# Antibody Fv variants against a DUF2750 domain-containing protein

Target, a DUF2750 domain-containing protein from Acinetobacter: MMMIEMKELEVIKQLTAEEKYTFFIEQVIENGEIWGLCGEGWASFLDDTQGLQAFPVWSDKAFAELNAVGQWENFKATPFTVQQLISELAPELTQANIQLSVFKFPQDSGHLIAAEEVSNTLQNKLAS

Starting Fv, numbered sequentially along each chain: VH: EVQLVQSGAEVKKPGSSVKVSCKASGGTGSVRMISWVRQAPGQGLEWMGAIAKLFDEENYAQKFQGRVTITADESTSTAYMELSSLRSEDTAVYYCARIDILNFAFDYWGQGTLVTVSS VL: NFMLTQPHSVSESPGKTVTISCTRSSGSITDNSIQWYQQRPGSAPTTVIYESSKRPSGVPDRFSGSIDSSSNSASLTISGLKTEDEADYYCQSYDLDTKIYVFGGGTKLTVL

Predicted complex (target, then binder):
């Protein structure tokens, strides 16, 4: 199990949305795991800025756990594989018109992006 | 709109097995999150088990542990429930239901499959 | 492990309001969400309440769900009763820790 130290956490917090997304993709490809928050269903939220429903994801358990506050305080950081994202989650999110929220922190909405776009990016990188 | 269409009624002898199918259509056609529920004549709903591929998990009610196997084939959009060592008390209507990923409630139900176990 | 207990039957006249209870045997009713399913004779169940109080699209707003911590129970309330509401009603919960589903015994609603 990979752990993120507090020092590394502070570096990640300072990244731009594009840099967080790049880091997410790289870590997910390397580790083969994606993390969400799960309780009596997977966590999702409505982004007030864009009015879009979003499903938060992270590259590591520690980042997911940082977001287990407020409405999600009883949710557990829960992993799934890249293949599960591609074959199972992304199709369901697309059908429901739900975006991915990449690398959200408690006070922001993360990088909102179509689940199909993230799925395609991961598929392409794994094929090369 | 998601629809779940189950295989037809079956008559089985005690000691045999039955495999009921549940084909999803509409939406993504996904069978990744499927639950199975049965209802004996004049009785209530009884949960048997579920497959949740997003968790890489299969969970079964204690009563059915060791006798029931739930599987899914995404290439054909079909989930299956197999119940072995059939007894007369297994006579029931068997339902599949899709589990919603955001709330884990059952949002769509199949039409049901009557399985009659008689000698 | 907990059980969900429902009255065996309830009845009420058209246009009136009925409440069907669902009492949890151990642990708190607030620990897990409560779903409600309607089953008309000869038909498959359909969902009328999820997450204790939310309605799926297409379910009339005269169906409502609520939780009462003091009695450790959930309730399905149907106002403006119609004859088509005559059905069996099941409450259901999901135990997050064991990942199993628990159904109530069912309530037959008669609209007289």
């Amino acid at each position: 199990m990979m752990m993120i130290e507090m020092k590394e956490l502070e570096v990640i917090k300072q990244l731009t949305a594009e840099e967080k997304y790049t880091f997410f993709i790289e870590q997910v490809i390397e580790n083969g795991e994606i993390w969400g928050l799960c309780g009596e269903g997977w966590a999702s939220f409505l982004d007030d800025t864009q009015g879009l429903q979003a499903f938060p994801v992270w590259s590591d358990k520690a980042f997911a756990e940082l977001n287990a506050v407020g409405q999600w305080e009883n949710f557990k950081a829960t992993p799934f594989t890249v293949q599960q994202l591609i074959s199972e989650l992304a199709p369901e999110l697309t059908q429901a018109n739900i975006q991915l929220s990449v690398f959200k922190f408690p006070q922001d909405s993360g990088h909102l992006i179509a689940a199909e776009e993230v799925s395609n990016t991961l598929q392409n990188k794994l094929a090369s | 709109e998601v629809q779940l269409v189950q295989s037809g009624a079956e008559v089985k002898k005690p000691g045999s097995s039955v495999k009921v199918s549940c084909k999803a259509s509409g939406g993504t056609g996904s069978v990744r999150m499927i639950s199975w529920v049965r209802q004996a004549p004049g009785q209530g709903l009884e949960w048997m088990g579920a497959i949740a591929k997003l968790f890489d998990e299969e969970n079964y009610a204690q009563k059915f542990q060791g006798r029931v196997t739930i599987t899914a084939d995404e290439s054909t959009s079909t989930a299956y429930m197999e119940l072995s060592s059939l007894r007369s008390e297994d006579t029931a209507v068997y339902y599949c239901a899709r589990i919603d990923i955001l709330n884990f409630a059952f949002d769509y139900w199949g039409q049901g499959t009557l399985v009659t176990v008689s000698s | 492990n907990f059980m969900l207990t429902q009255p065996h039957s309830v009845s009420e006249s058209p246009g009136k309001t009925v409440t069907i209870s669902c009492t949890r045997s151990s642990g708190s009713i607030t620990d897990n969400s409560i779903q409600w399913y309607q089953q008309r004779p000869g038909s498959a169940p359909t969902t009328v309440i999820y997450e204790s109080s939310k309605r799926p699209s297409g379910v009339p707003d005269r169906f409502s769900g609520s939780i009462d911590s003091s009695s450790n129970s959930a309730s399905l309330t149907i106002s403006g009763l119609k004859t088509e509401d005559e059905a069996d009603y099941y409450c259901q919960s999901y135990d997050l820790d064991t990942k199993i589903y628990v159904f109530g015994g069912g309530t037959k609603l008669t609209v007289l």

All structures and binding effects here are computed predictions, not measurements.

## The CDR-H1 edge and the loops around target C38 to W42

The first design carried heavy-chain T28H in CDR-H1, where threonine lay against target P91 and Q95 and hydrogen-bonded to E92. The predicted binding verdict was steady, and the starting Fv remained the parent sequence. Histidine kept only the Q95 contact, while heavy-chain R32 gained one with target E92, perhaps offsetting the loss.

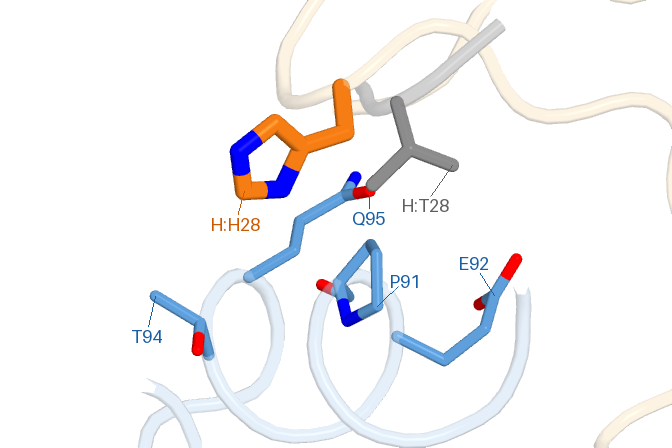
Heavy-chain T28H near target P91, E92 and Q95, with the old side chain gray, the new one orange and target residues blue. In every panel, a dashed line is a polar contact in that particular model; the description keeps to bonds found in a majority of the models.

Heavy-chain F104W changed the CDR-H3 ring that rested on target C38, E40 and G41. In short, the prediction was far worse. The complex could not be modeled reliably; the larger indole may not fit so close to the target backbone.

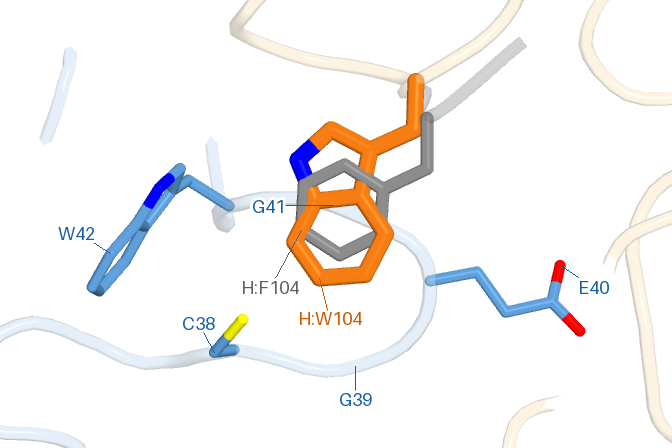
Heavy-chain F104W beside target C38 to W42.

Light-chain Y94A removed a CDR-L3 ring that only grazed target E40. Predicted affinity stood far below that of the parent sequence. No dependable binding mode emerged, which so marginal a contact does not explain. The tyrosine might instead support the neighboring antibody loops.

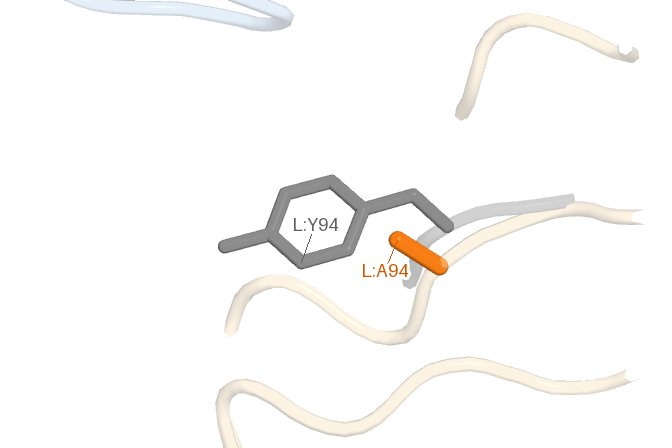
Light-chain Y94A, with no target residue close enough to be drawn.

Heavy-chain S30L replaced a CDR-H1 serine hydrogen-bonded to target E92. After this substitution, the Fv was expected to bind far more loosely. Its placement was uncertain, plausibly because leucine put nonpolar bulk where a hydroxyl had suited the carboxylate.

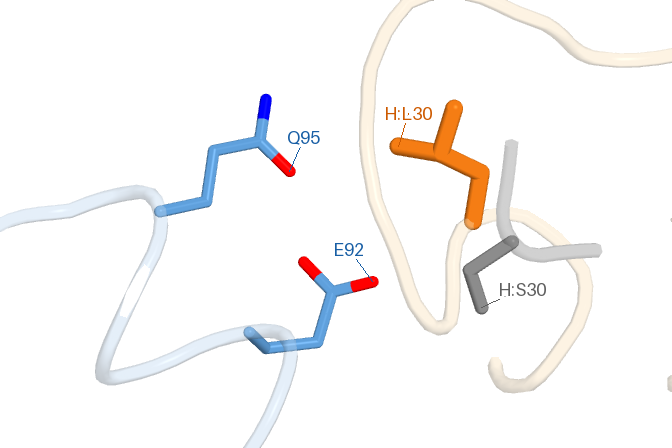
Heavy-chain S30L laid onto the parent pose, with target E92 and Q95.

Light-chain L96H altered the CDR-L3 leucine that sat against target G39. As a result, computed affinity decreased sharply. There was no trustworthy complex to inspect, but a polar imidazole may cover this glycine less well than leucine.

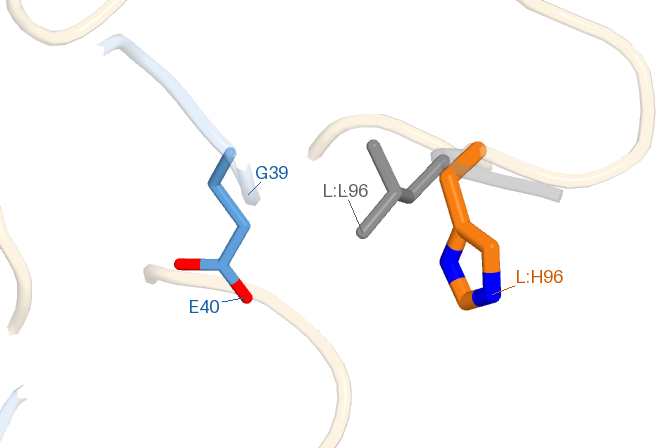
Light-chain L96H beside target G39 and E40.

Heavy-chain F55Y+L102D changed a CDR-H2 phenylalanine touching target C38, W42 and T78, and a CDR-H3 leucine touching target F55 and I98. Introduced together, they gave a severely compromised predicted affinity. No convincing arrangement was obtained. Burying aspartate among hydrophobic residues is a likely cost, although the added tyrosine hydroxyl could also have contributed. None of the substitutions so far was kept.

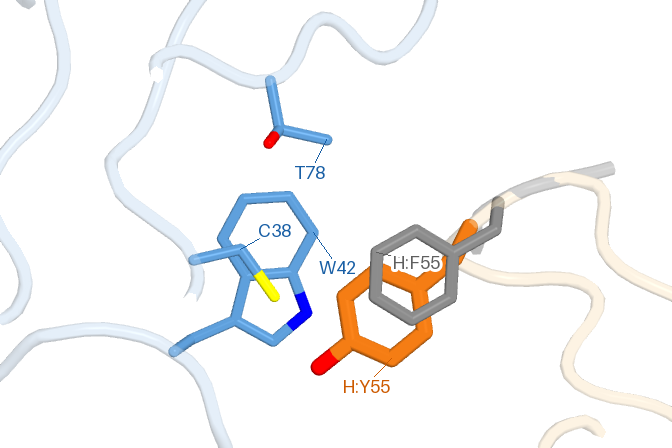
Heavy-chain F55Y laid onto the parent pose, with target C38, W42 and T78.

## CDR-H3 and its neighbors, from target E40 to I98

Heavy-chain R98W replaced a CDR-H3 arginine that formed a salt bridge with target E92. The modeled binding verdict was improved, and this design became the parent sequence. Tryptophan lay against E92, as now did heavy-chain I101, while heavy-chain L54 gained contact with target Q84. The added packing apparently outweighed losing both the salt bridge and the hydrogen bond from heavy-chain T28 to E92.

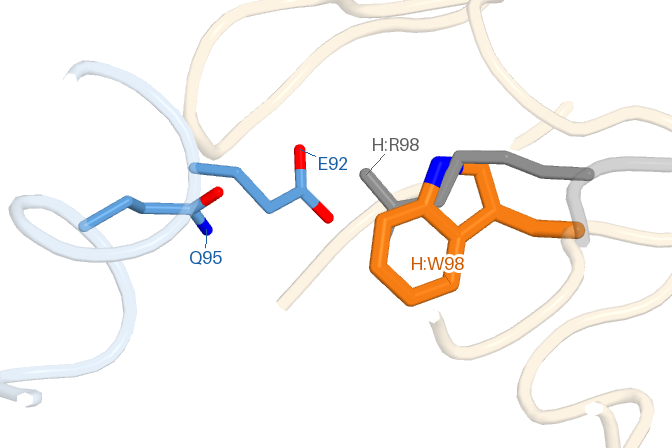
Heavy-chain R98W with target E92 and Q95.

Heavy-chain L102F changed a leucine that, in this parent, touched target S44 and F55. In a word, the prediction was better, and the substitution was carried forward. Phenylalanine kept those contacts and also reached target W42 and I98, probably filling a largely hydrophobic pocket more completely. Nearby, heavy-chain L54 shifted its packing from target Q84 to L89, and heavy-chain I101 left target E92.

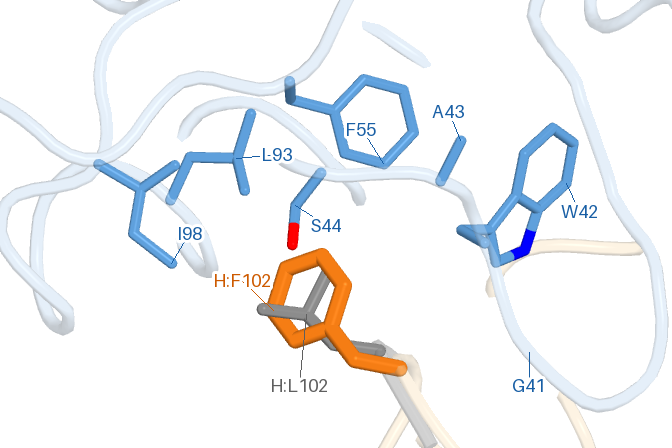
Heavy-chain L102F among target W42, S44, F55 and I98.

Heavy-chain K53A shortened a CDR-H2 lysine that scarcely met target E88. Computed affinity stood level with that of the parent sequence, which was retained. Alanine only brushed target W42 and E88, and the lysine appeared dispensable. Elsewhere, heavy-chain T28 regained its hydrogen bond to target E92, while heavy-chain R32 lost its bonds to the target backbone.

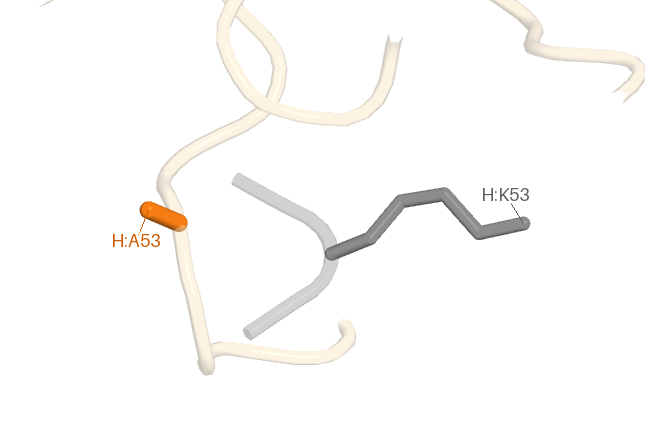
Heavy-chain K53A, with the parent laid onto the new pose and no target residue near enough to draw.

The next design was heavy-chain F104E + light-chain S33G. The phenylalanine had covered target C38, E40, G41 and W42, and the CDR-L1 serine had hydrogen-bonded to E40 through both backbone and side chain. Afterward, the Fv was predicted to bind much more loosely and was set aside. Glutamate touched only E40 and G41, and glycine kept only the backbone bond. Charge repulsion from E40, the lost ring and the missing hydroxyl could each have mattered.

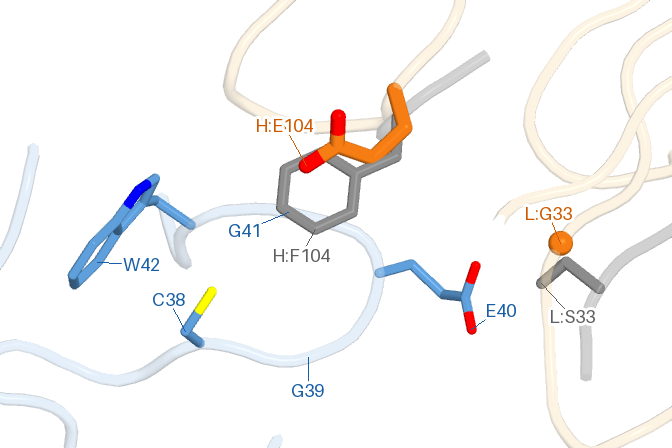
Heavy-chain F104E + light-chain S33G beside target C38 to W42.

## The helical face at target Q84 to E92 and the patch around W42

Heavy-chain R32P+I101L altered CDR-H1 and CDR-H3. Arginine had formed salt bridges with target E88 and E92 and hydrogen bonds to the backbone of S87 and E88; isoleucine had paired backbone to backbone with target W42. As a result of the pair, predicted affinity increased, and both entered the parent sequence.

Proline rested on target E92, while leucine kept the backbone bond and added packing against W42 and E92. Heavy-chain T28 recovered its contacts with target P91 and E92, and the backbone of heavy-chain K53 bonded to target Q84. A closer fit may have repaid the lost salt bridges, but neither substitution was tested alone.

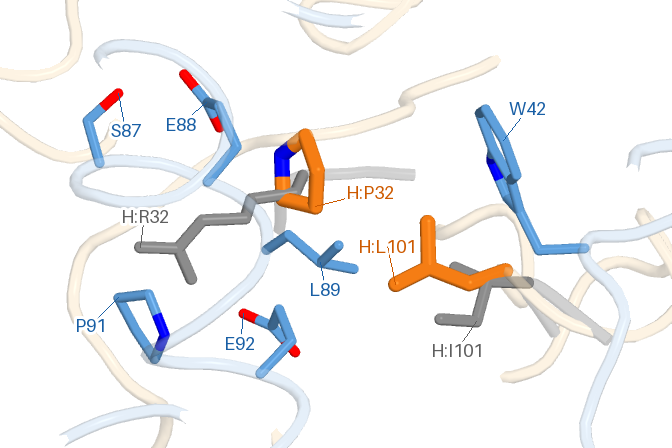
Heavy-chain R32P+I101L with target W42, S87, E88 and E92.

Heavy-chain K53L replaced the lysine, which now lay along target E88 and bonded to Q84 through its backbone. Introduced into the Fv, it left modeled affinity conserved and was not adopted. Leucine made the same contacts, suggesting, as alanine had, that positive charge contributed little here.

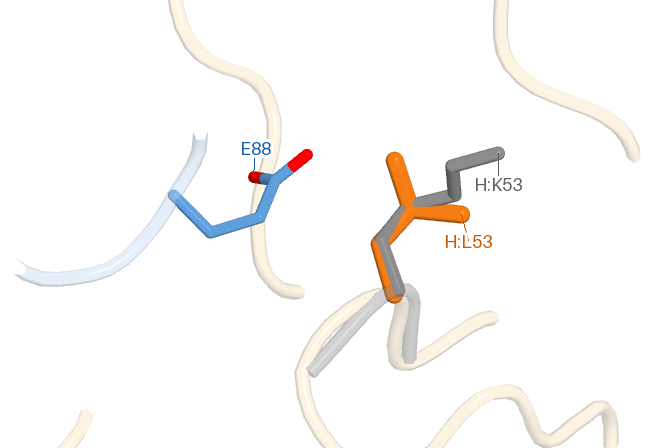
Heavy-chain K53L next to target E88.

Heavy-chain F102V exchanged the ring contacting target W42, S44, F55 and I98 for a small branched side chain. The predicted verdict was greatly worsened binding, so phenylalanine stayed. Valine reached only S44, presumably leaving the pocket underfilled, and heavy-chain T28 and S30 lost their hydrogen bonds to target E92.

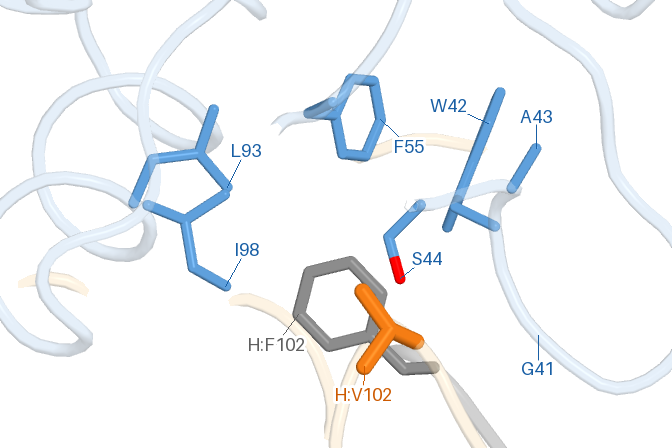
Heavy-chain F102V among target W42, S44, F55 and I98.

Heavy-chain W98Y changed a tryptophan that by now only skimmed target E92. Summed up in a word, the prediction was neutral, and tryptophan was retained. Tyrosine hydrogen-bonded to E92 without evident gain, perhaps because that bond merely replaced one to water.

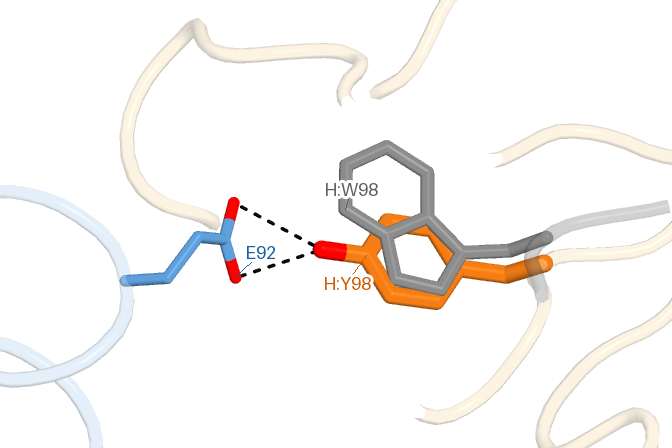
Heavy-chain W98Y next to target E92.

Heavy-chain F104M put a flexible side chain in place of the ring on target C38, E40 and G41. Expected affinity stood below that of the parent sequence, and the design was dropped. Methionine missed C38, and heavy-chain T28 and S30 again lost their bonds to target E92. Together with the tryptophan and glutamate designs, this suggested a preference for a flat ring of moderate size.

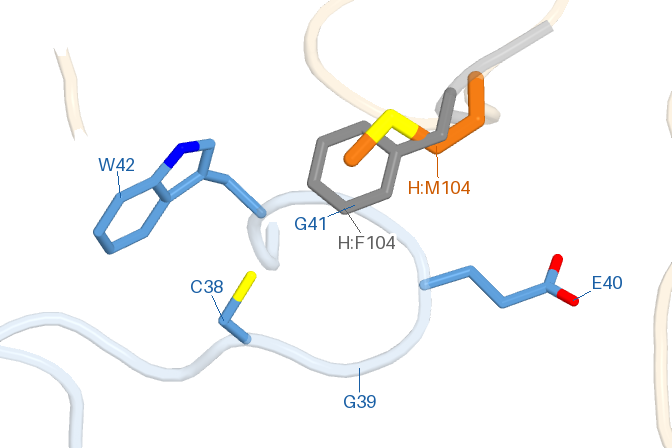
Heavy-chain F104M beside target C38 to W42.

Heavy-chain F102Y added a hydroxyl to the ring seated among target W42, S44, F55 and I98. After this change, the Fv was predicted to bind far more weakly, and the parent sequence stood. No reliable pose was found. The pocket may lack either room or a bonding partner for the hydroxyl.

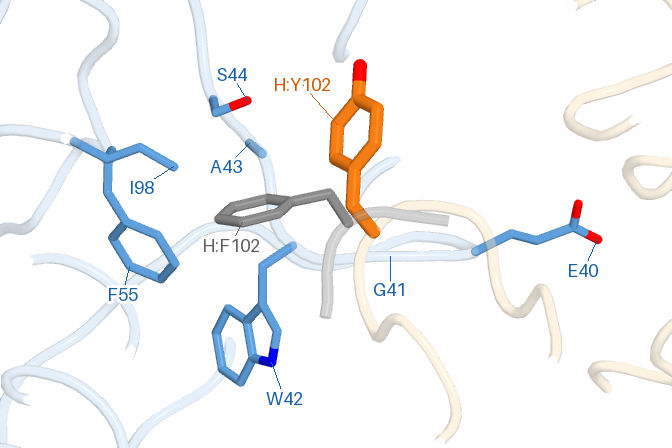
Heavy-chain F102Y laid onto the parent pose, with target W42, S44, F55 and I98.

Heavy-chain L54M+L101I changed a CDR-H2 leucine touching target W42, F80, Q84 and L89, and the CDR-H3 leucine touching target W42 and E92. With both in place, computed affinity held, and the pair was not kept. Methionine traded packing against Q84 for E88, isoleucine lost its packing, and both backbone hydrogen bonds survived. Those bonds may matter more than the exact aliphatic side chains, though opposing effects could have canceled.

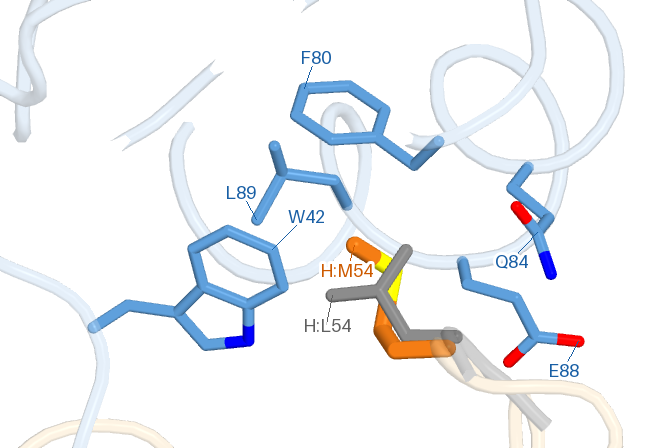
Heavy-chain L54M among target W42, F80, Q84, E88 and L89.

## The whole interface

The best design carried heavy-chain R32P+R98W+I101L+L102F and was predicted to bind far better than the starting Fv.

Its sequence: VH: EVQLVQSGAEVKKPGSSVKVSCKASGGTGSVPMISWVRQAPGQGLEWMGAIAKLFDEENYAQKFQGRVTITADESTSTAYMELSSLRSEDTAVYYCAWIDLFNFAFDYWGQGTLVTVSS VL: NFMLTQPHSVSESPGKTVTISCTRSSGSITDNSIQWYQQRPGSAPTTVIYESSKRPSGVPDRFSGSIDSSSNSASLTISGLKTEDEADYYCQSYDLDTKIYVFGGGTKLTVL

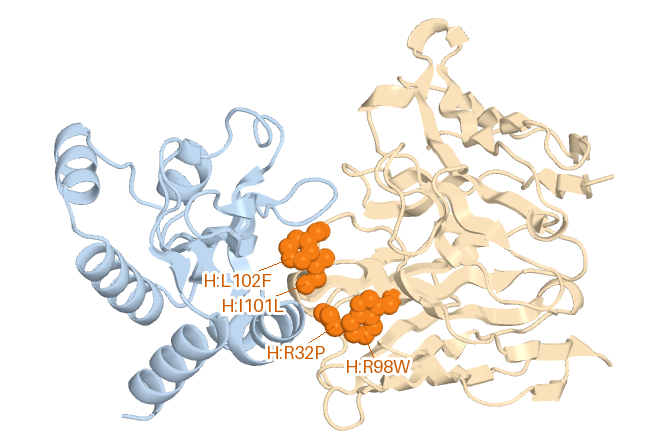
The final complex, with the target pale blue, the Fv pale orange and side chains that differ from the start as orange spheres.

The predictions favored hydrophobic coverage around target W42, above all phenylalanine at heavy-chain 102, reaching target F55 and I98, and at heavy-chain 104, over target C38, E40 and G41. Heavy-chain L54, F55 and L101 completed this patch, with backbone hydrogen bonds from position 54 to target Q84 and from 101 to target W42.

At the acidic edges, the favored models used small polar groups: heavy-chain S30 for target E92, and light-chain N32 and S33 for target E40. Salt bridges appeared unnecessary. Heavy-chain 98 suited tryptophan or tyrosine, heavy-chain 32 took proline alongside I101L, and heavy-chain 28 and 53 tolerated the changes tried.

The predictions argued against small or polar residues at heavy-chain 102, larger, flexible or acidic ones at heavy-chain 104, and nonpolar bulk at heavy-chain 30. They also favored keeping light-chain Y94 and L96, despite their modest direct contacts.